The target is an N-acetyltransferase from Kocuria.

Target sequence: MTQNPEISLQHNAERNAIELFDGDQKIGEVDYLEAHTPDGAAAWNMVHTGVRPQHRNRGLASQLVRFAMETAREHDRKVIPSCPYIQVWLRKNPDYQDLTS

Starting antibody Fv, numbered sequentially along each chain: VH: DVQLQESGPSLVKPSQTLSLTCSVTGDSITRGFWSWIRKFPGNRLEYMGYVKSEWGTYYNPSLKSRISITRDTSKNQYYLDLNSVTTEDTATYYCANFNDFYWGQGTLVTVSA VL: DIVLTQSPATLSVTPGNSVSLSCRASQSINNFLHWYQQKSHESPRLLIKFANTLHSGIPSRFSGSGSGTDFTLSINSVETEDFGMYFCQQNLQLPFTFGGGTKLEIK

Structure prediction before any mutation:
């Protein structure tokens, strides 16, 4: 895991995003759509993960996705991991697979 | 009520940039998936991409380096720029929001010499 | 990309009869399938969202069913205002995609 002491993460509910910052600069986000699972449970369809090119390959996307999963759990939301990066991430992080079912 | 209205030229010459504006009333473009879709002759629809923020932007790989979708939150507008157009880019262009399933009326853009 | 295949391409029906339109996805899209109607020179009109949820203001003669890969739009007792194009659309995965459409026309 790459560490940077100025890295911060926040949930922006108004923008349906989990945002990643380096200091005051937003450098990435996870975008989601409000949805429901087939059985009616509230869900976030996480469709896209974006990170600024200069900040890639430092483990920041993984930190962003982990925070997105924790945030969904805190809000009692299931996760629909339609973003390919998040699908791969979940296979490597099985502790979060309960959110997808 | 939310309304989306496309505006821009109806005729563009090959090799030029197609530029369109979507004006949004009744909702803020700072939230949601503000999208461009086009319908070709023959009724095929193609999702072009969305803008939400600088790092929350998606472009269909089929349009790769030709497309840019930007916004101006002070005007509550978002924009399509499609570079290097050919006659195959002739289509009706729609703006849309896929959070709440709103669509504009569409604007026909013809690419012709 | 997730391909949505609609059938039939054209469906001719006498008003008062019932019809079913098919949409098949190339991979599972759960219930992330939406149905639109589009008449000439109009914007698409949402009919059904999430496979089977009737959108507000849409007549109850429209209904949707299916999940996973096979979806159906049903119109009970077709009325003259129902003629036009029908599209399915998925918003599970980017790029979002549309079916090729079914034209519903008077027989």
């Amino acid at each position: 895991m790459t560490q940077n002491p100025e890295i911060s993460l926040q949930h922006n509910a108004e923008r349906n995003a989990i945002e990643l910052f380096d200091g005051d600069q937003k450098i990435g986000e996870v975008d989601y759509l409000e949805a429901h699972t087939p059985d009616g449970a509230a869900a976030w369809n996480m469709v896209h993960t974006g990170v600024r090119p200069q900040h890639r390959n430092r483990g920041l996307a993984s930190q962003l996705v982990r925070f997105a999963m924790e945030t969904a759990r805190e809000h009692d939301r299931k996760v629909i991991p339609s973003c390919p990066y998040i699908q791969v991430w979940l296979r490597k992080n099985p502790d979060y697979q309960d959110l997808t079912s | 009520d939310v309304q989306l209205q496309e505006s821009g030229p109806s005729l563009v010459k090959p090799s030029q940039t197609l530029s369109l504006t979507c004006s949004v009333t009744g909702d803020s473009i700072t939230r949601g998936f503000w999208s461009w879709i086009r319908k070709f002759p023959g009724n095929r629809l193609e999702y072009m991409g969305y803008v939400k923020s600088e790092w929350g932007t998606y472009y269909n790989p089929s349009l790769k380096s030709r497309i840019s979708i930007t916004r101006d939150t002070s005007k509550n507008q978002y924009y399509l720029d499609l570079n290097s157009v050919t006659t195959e880019d002739t289509a009706t262009y729609y703006c849309a929001n896929f959070n709440d399933f709103y669509w504009g009326q569409g604007t026909l853009v013809t690419v012709s010499a | 990309d997730i391909v949505l295949t609609q059938s039939p391409a054209t469906l001719s029906v006498t008003p008062g009869n019932s019809v079913s339109l098919s949409c098949r996805a190339s991979q599972s899209i759960n219930n992330f399938l939406h149905w639109y109607q589009q008449k000439s020179h109009e914007s698409p009109r949402l009919l059904i969202k999430f496979a089977n949820t009737l959108h507000s203001g849409i007549p109850s003669r429209f209904s949707g069913s299916g999940s996973g890969t096979d979806f159906t739009l049903s119109i009970n007792s077709v009325e003259t205002e129902d003629f036009g194009m029908y599209f399915c659309q998925q918003n599970l995965q980017l790029p979002f995609t549309f079916g090729g459409g079914t034209k519903l026309e008077i027989k």

Every structure and binding outcome here is a computed prediction, not a measurement.

## Mutant 1

Q: Were the binder to carry light-chain F50H, how would it fare against the starting design?

A: Likely on par. In CDR-L2, phenylalanine rests against target A35, while histidine makes no lasting contact. That small hydrophobic contact seems dispensable.

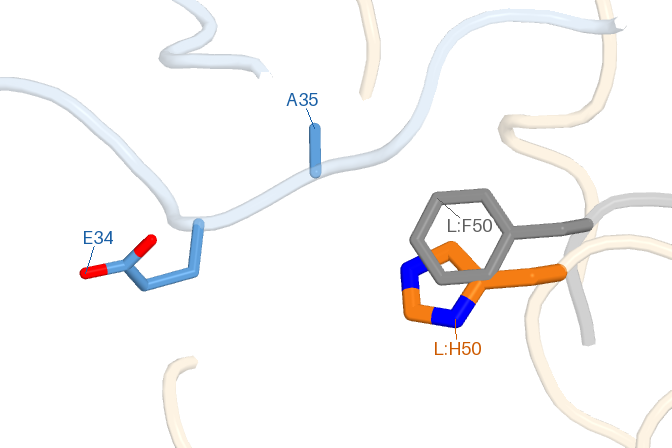
Light-chain F50H near target E34 and A35, with the old side chain gray, the new one orange and target residues blue. The close-ups each come from a single predicted structure, whose polar contacts are dashed; the text follows the consensus of the predictions, so the two can differ.

## Mutant 2

Q: True or false: heavy-chain W55V would outperform the starting design.

A: True, by prediction, and it becomes the best design so far. The CDR-H2 tryptophan lies against target K26, I27, G28, R52 and P53, and hydrogen-bonds to the K26 backbone. Valine gives up that bond and P53 but adds E29. Heavy-chain S53 also loses its bond to target K26. A compact side chain may fit this strand well enough to outweigh both lost bonds.

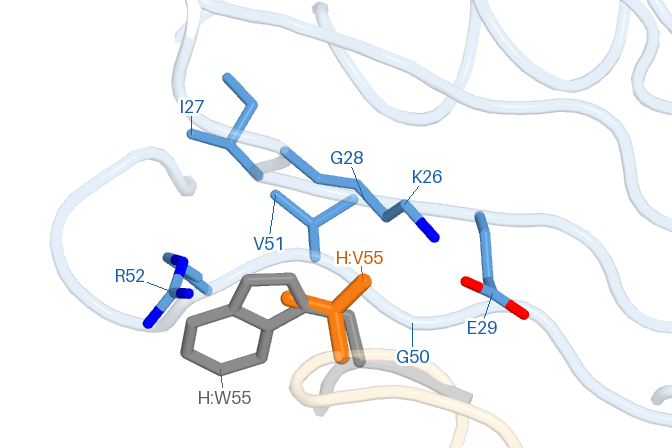
Heavy-chain W55V beside target K26 through E29 and R52.

## Mutant 3

Q: What is the predicted effect of heavy-chain R31L/light-chain L94I on binding?

A: Negative, strongly so. In CDR-H1, arginine forms a salt bridge with target E14, whereas leucine only leans on E14 and R15. In CDR-L3, isoleucine keeps leucine's contact with target V47 and adds H48. The lost charge pair is a plausible cause, but the substitutions are not tested separately.

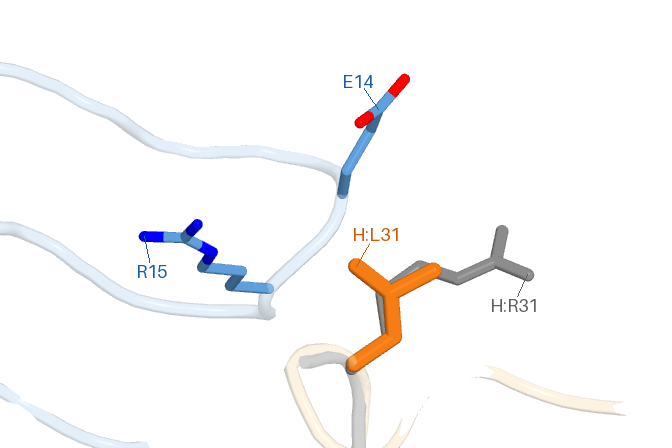
Heavy-chain R31L beside target E14 and R15.

## Mutant 4

Q: With heavy-chain Y50G/G56D, how would the binder compare with the best design so far?

A: Likely far worse. The mutant cannot be placed reliably on the target, so its contacts are unknown. Both positions are in CDR-H2. Glycine removes a tyrosine that packs against and hydrogen-bonds to target D31, while aspartate puts negative charge where glycine grazes target E29 and D31. Either could be costly.

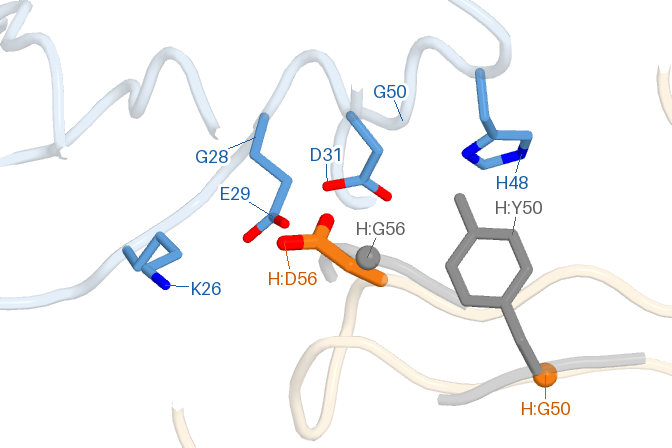
Heavy-chain Y50G/G56D laid onto the earlier design's pose, near target E29, D31 and H48.

## Mutant 5

Q: True or false: heavy-chain F98M would beat the best design so far.

A: False, the two are predicted to tie. Both hydrophobic side chains only brush target L33, so this CDR-H3 position has little contact to lose.

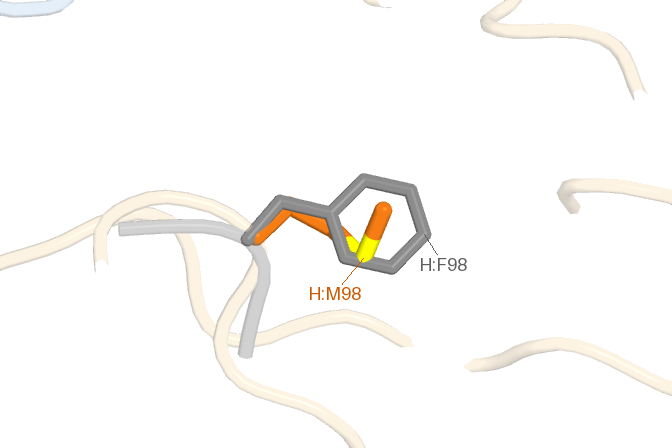
Heavy-chain F98M, with no target residue close enough to draw.

## Mutant 6

Q: What is heavy-chain K52F/G56I expected to do to binding?

A: Harm it, severely. The CDR-H2 lysine forms a salt bridge with target D31 and hydrogen-bonds to the backbone of R15 and N16. Phenylalanine can do neither with its side chain, though it lies against target R15, A17, E29 and D31. Isoleucine presses on target E29 and G50, while heavy-chain Y50 and V55 lose some packing. Lost polar pairing and crowding may both contribute.

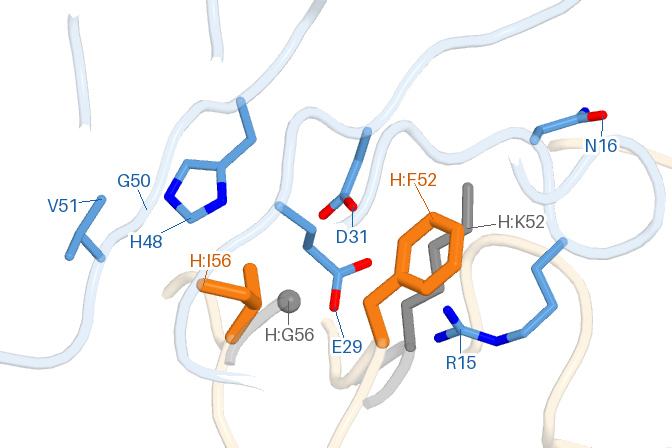
Heavy-chain K52F/G56I among target R15, N16, E29, D31 and G50.

## Mutant 7

Q: Were the binder to carry heavy-chain F33G/S53G, how would it fare against the best design so far?

A: Likely much worse. F33 in CDR-H1 covers target D31, Y32, L33 and V47, and S53 in CDR-H2 hydrogen-bonds to target E29. Neither glycine holds a contact, and heavy-chain R31 loses its salt bridge to target E14. A new backbone bond from heavy-chain G32 to E14 apparently cannot compensate.

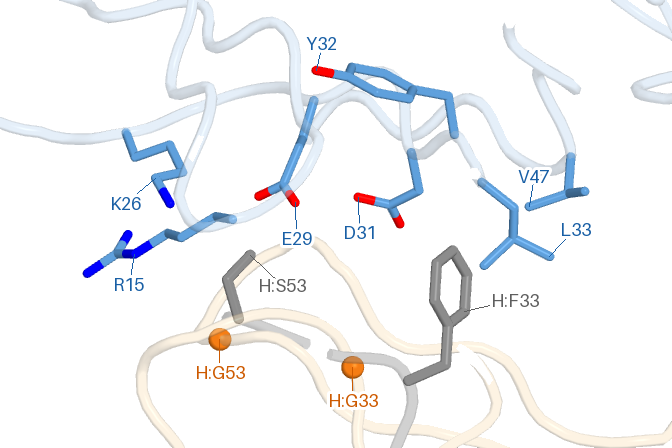
Heavy-chain F33G/S53G facing target E29, D31, Y32, L33 and V47.

## Mutant 8

Q: True or false: heavy-chain T57I/light-chain F32Q would outperform the best design so far.

A: True, it is predicted to, and both substitutions carry forward. In CDR-H2, isoleucine keeps threonine's backbone hydrogen bond to target H48. In CDR-L1, glutamine only skims target A35, N45 and I80, where phenylalanine sits closely. Light-chain N31 gains a bond to the target H36 backbone, light-chain F50 meets target A35, and heavy-chain E54 meets target K26. Removing the ring may let the loops settle, but neither substitution can be credited alone.

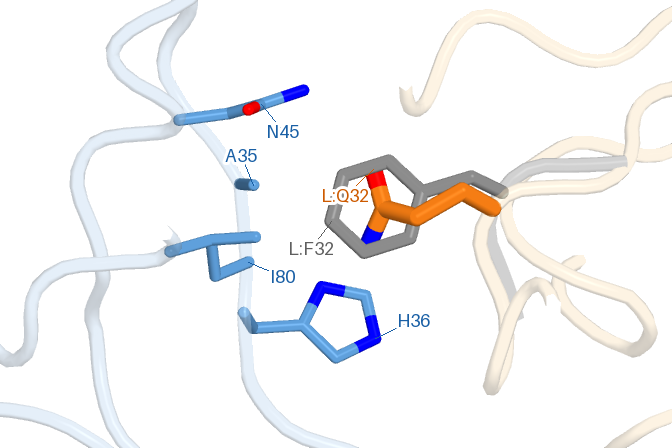
Light-chain F32Q near target A35, H36, N45 and I80.

## Mutant 9

Q: What is the modelled effect of light-chain L94V on binding?

A: Negative. Leucine packs against target V47, which the shorter valine hardly reaches, so length seems to matter. Heavy-chain I57 also loses its bond to target H48, and heavy-chain K52 comes near the like-charged target R15.

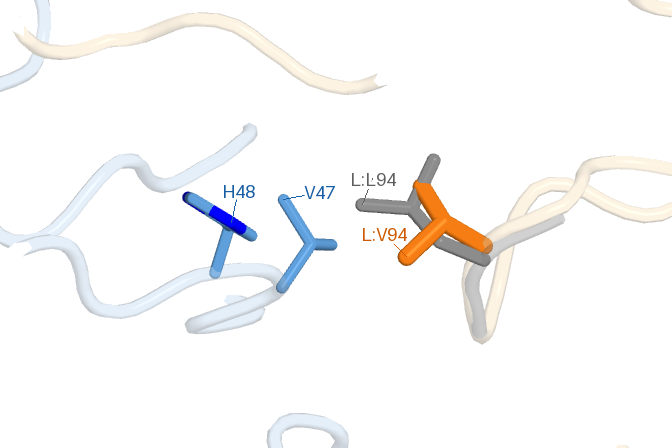
Light-chain L94V opposite target V47 and H48.

## Mutant 10

Q: How would a binder carrying heavy-chain G56S/F98M compare with the best design so far?

A: Likely worse. Serine adds a hydrogen bond to target D31, but heavy-chain Y50 and V55 lose packing on target D31 and E29, respectively, and heavy-chain I57 loses its bond to target H48. Methionine again just grazes target L33. Since F98M alone is neutral in an earlier design, serine is the likelier cause.

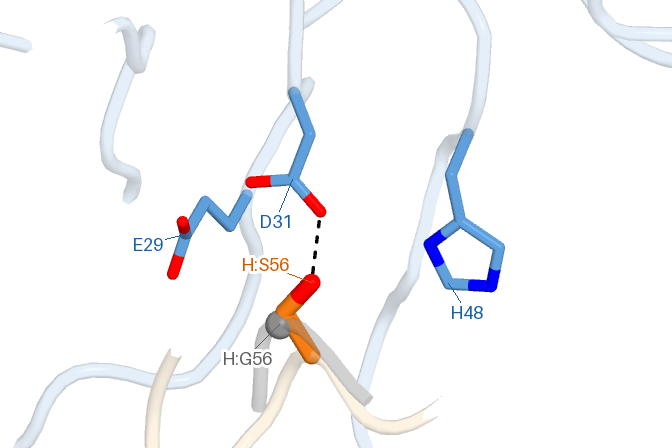
Heavy-chain G56S near target E29, D31 and H48.

## Mutant 11

Q: True or false: heavy-chain G56A would beat the best design so far.

A: False, it is predicted to underperform. The added methyl meets target E29, and heavy-chain K52 gains a salt bridge there. However, heavy-chain E54, V55 and I57 lose contacts with target K26, E29 and H48, respectively. Glycine may provide room or a backbone shape that CDR-H2 needs, consistent with every mutant altering this position.

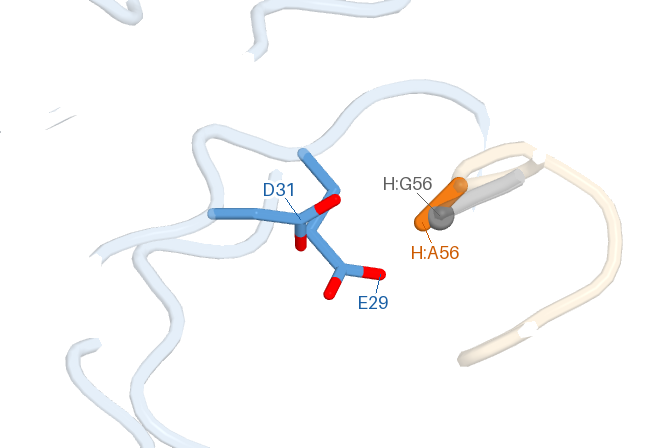
Heavy-chain G56A beside target E29 and D31.

## Mutant 12

Q: What is the predicted effect of heavy-chain W34R/light-chain I29V on binding?

A: Positive, and both substitutions join the best design so far. Neither position, in CDR-H1 and CDR-L1 respectively, holds a target contact before or after, and heavy-chain K52 loses its bond to the target N16 backbone. The contacts do not explain the gain.

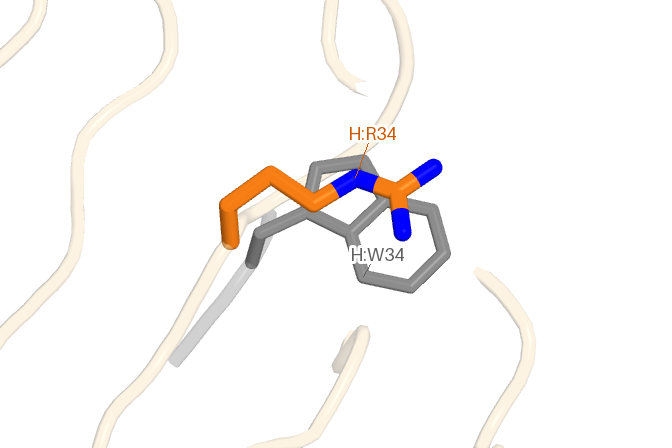
Heavy-chain W34R, with no target residue near enough to show.

## Mutant 13

Q: Were the binder to carry heavy-chain V55H/light-chain N30Y, how would it fare against the best design so far?

A: Likely far worse. Histidine hydrogen-bonds to target R52 and the K26 backbone but loses valine's packing on E29, and heavy-chain E54 loses its contact with K26. In CDR-L1, tyrosine reaches target P38 and I80, where asparagine has no regular partner. Histidine resembles the original tryptophan, hinting that rings fit poorly here, though tyrosine may share the blame.

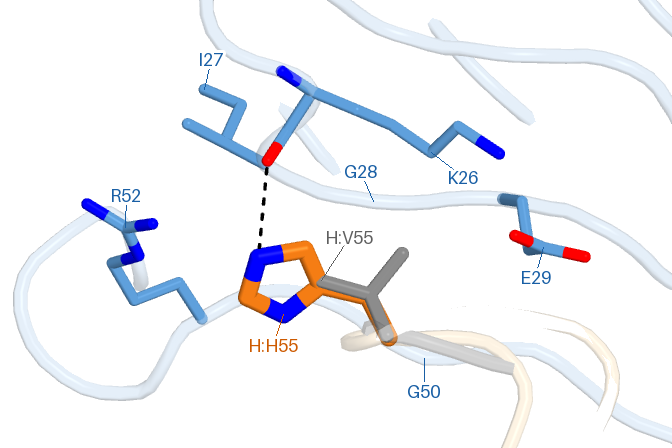
Heavy-chain V55H beside target K26 through E29 and R52.

## Mutant 14

Q: True or false: heavy-chain S53L would outperform the best design so far.

A: False, it is expected to fall far behind. Leucine trades serine's hydrogen bond to target E29 for packing against target R15 and K26. Heavy-chain K52 and G56 gain polar contacts, while heavy-chain E54 and I57 lose their holds on target K26 and H48. This charged patch appears to suit a small hydroxyl better than hydrophobic bulk.

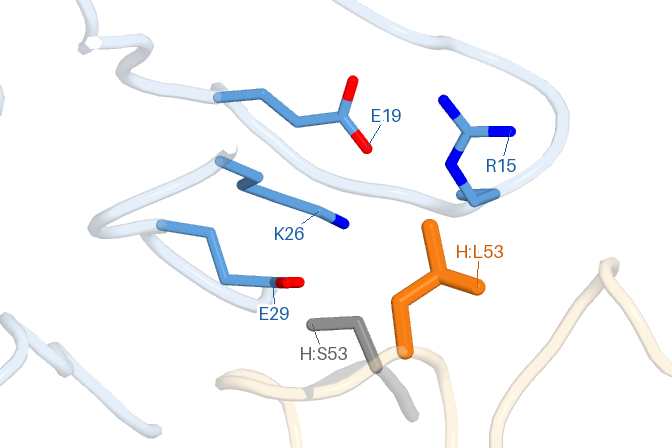
Heavy-chain S53L among target R15, K26 and E29.

## Mutant 15

Q: What is the computed effect of heavy-chain N99A on binding?

A: Neutral. The CDR-H3 asparagine only brushes target N16 and L33, and alanine still brushes L33, so the amide seems to contribute little.

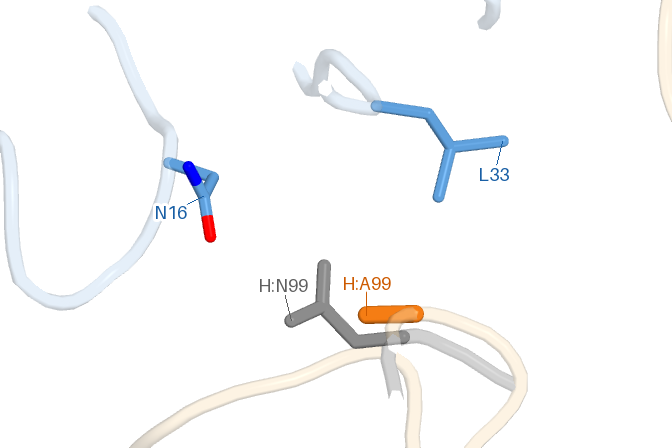
Heavy-chain N99A near target N16 and L33.

## Mutant 16

Q: With light-chain F50E, how would the binder compare with the best design so far?

A: Likely on par. Phenylalanine now only grazes target E34, whereas glutamate lies against target A35 and H36 and hydrogen-bonds to the H36 side chain and backbone. Heavy-chain I57 and light-chain L92 lose backbone bonds to target H48 and N45, respectively, which may cancel the gain.

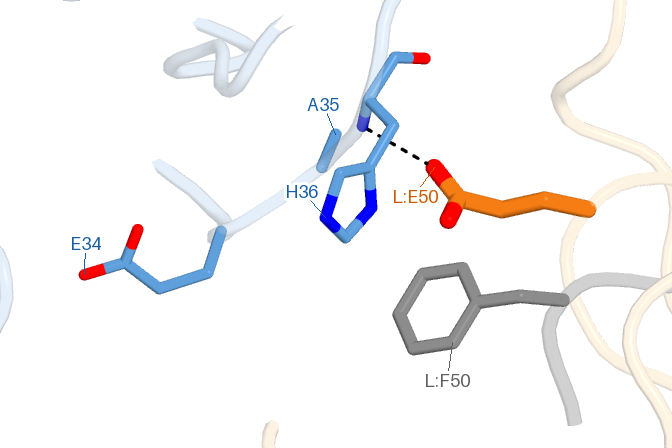
Light-chain F50E beside target E34, A35 and H36.

## Mutant 17

Q: True or false: light-chain Q32D would beat the best design so far.

A: False, a tie is predicted. Like glutamine, aspartate only skims target A35 and N45. Light-chain N31 gains a hydrogen bond to target H36, while light-chain N91 loses packing on target L33. Either polar residue seems acceptable here.

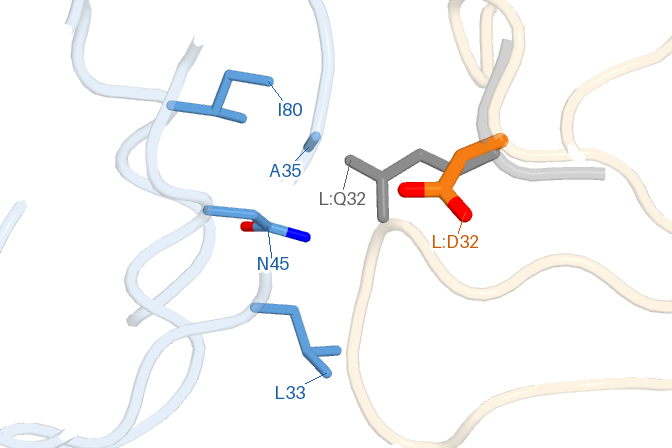
Light-chain Q32D near target L33, A35, N45 and I80.

## The best design

Mutant 12 is the overall best, predicted to bind far better than the starting design. It carries heavy-chain W34R/W55V/T57I and light-chain I29V/F32Q.

Final sequence: VH: DVQLQESGPSLVKPSQTLSLTCSVTGDSITRGFRSWIRKFPGNRLEYMGYVKSEVGIYYNPSLKSRISITRDTSKNQYYLDLNSVTTEDTATYYCANFNDFYWGQGTLVTVSA VL: DIVLTQSPATLSVTPGNSVSLSCRASQSVNNQLHWYQQKSHESPRLLIKFANTLHSGIPSRFSGSGSGTDFTLSINSVETEDFGMYFCQQNLQLPFTFGGGTKLEIK

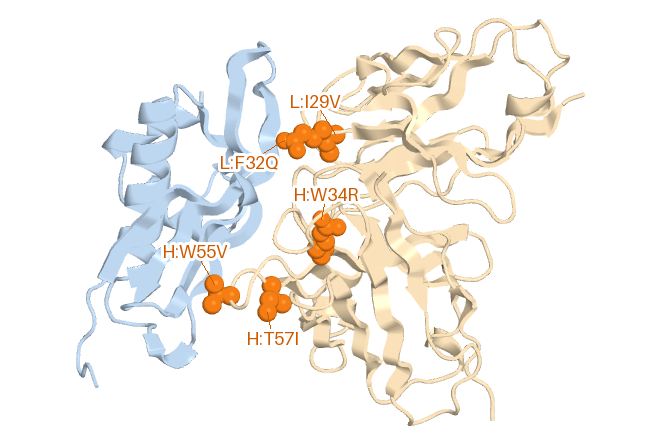
The whole final complex, with the target pale blue, the binder pale orange and side chains that differ from the start as orange spheres.

## What this target wants

The predictions favor an interface built on heavy-chain CDR-H2: compact V55 against target K26 through E29, small polar S53 bonded to target E29, and glycine at position 56. They also support keeping heavy-chain Y50 and K52 at target D31, aromatic F33 over target D31 through L33 and V47, and positive R31 near target E14, although these four are changed only in pairs.

In the light chain, the models favor leucine's reach at position 94 toward target V47, alongside backbone bonds from N91 and L92 to target N45. Light-chain positions 32 and 50 accept polar residues, and heavy-chain positions 98 and 99 tolerate the changes tried.

The predictions argue against rings at heavy-chain position 55, hydrophobic bulk at 53, any of the side chains tried at 56, and glycines in place of the contacting aromatics. An extra hydrogen bond is not enough to improve predicted binding when neighboring contacts are lost.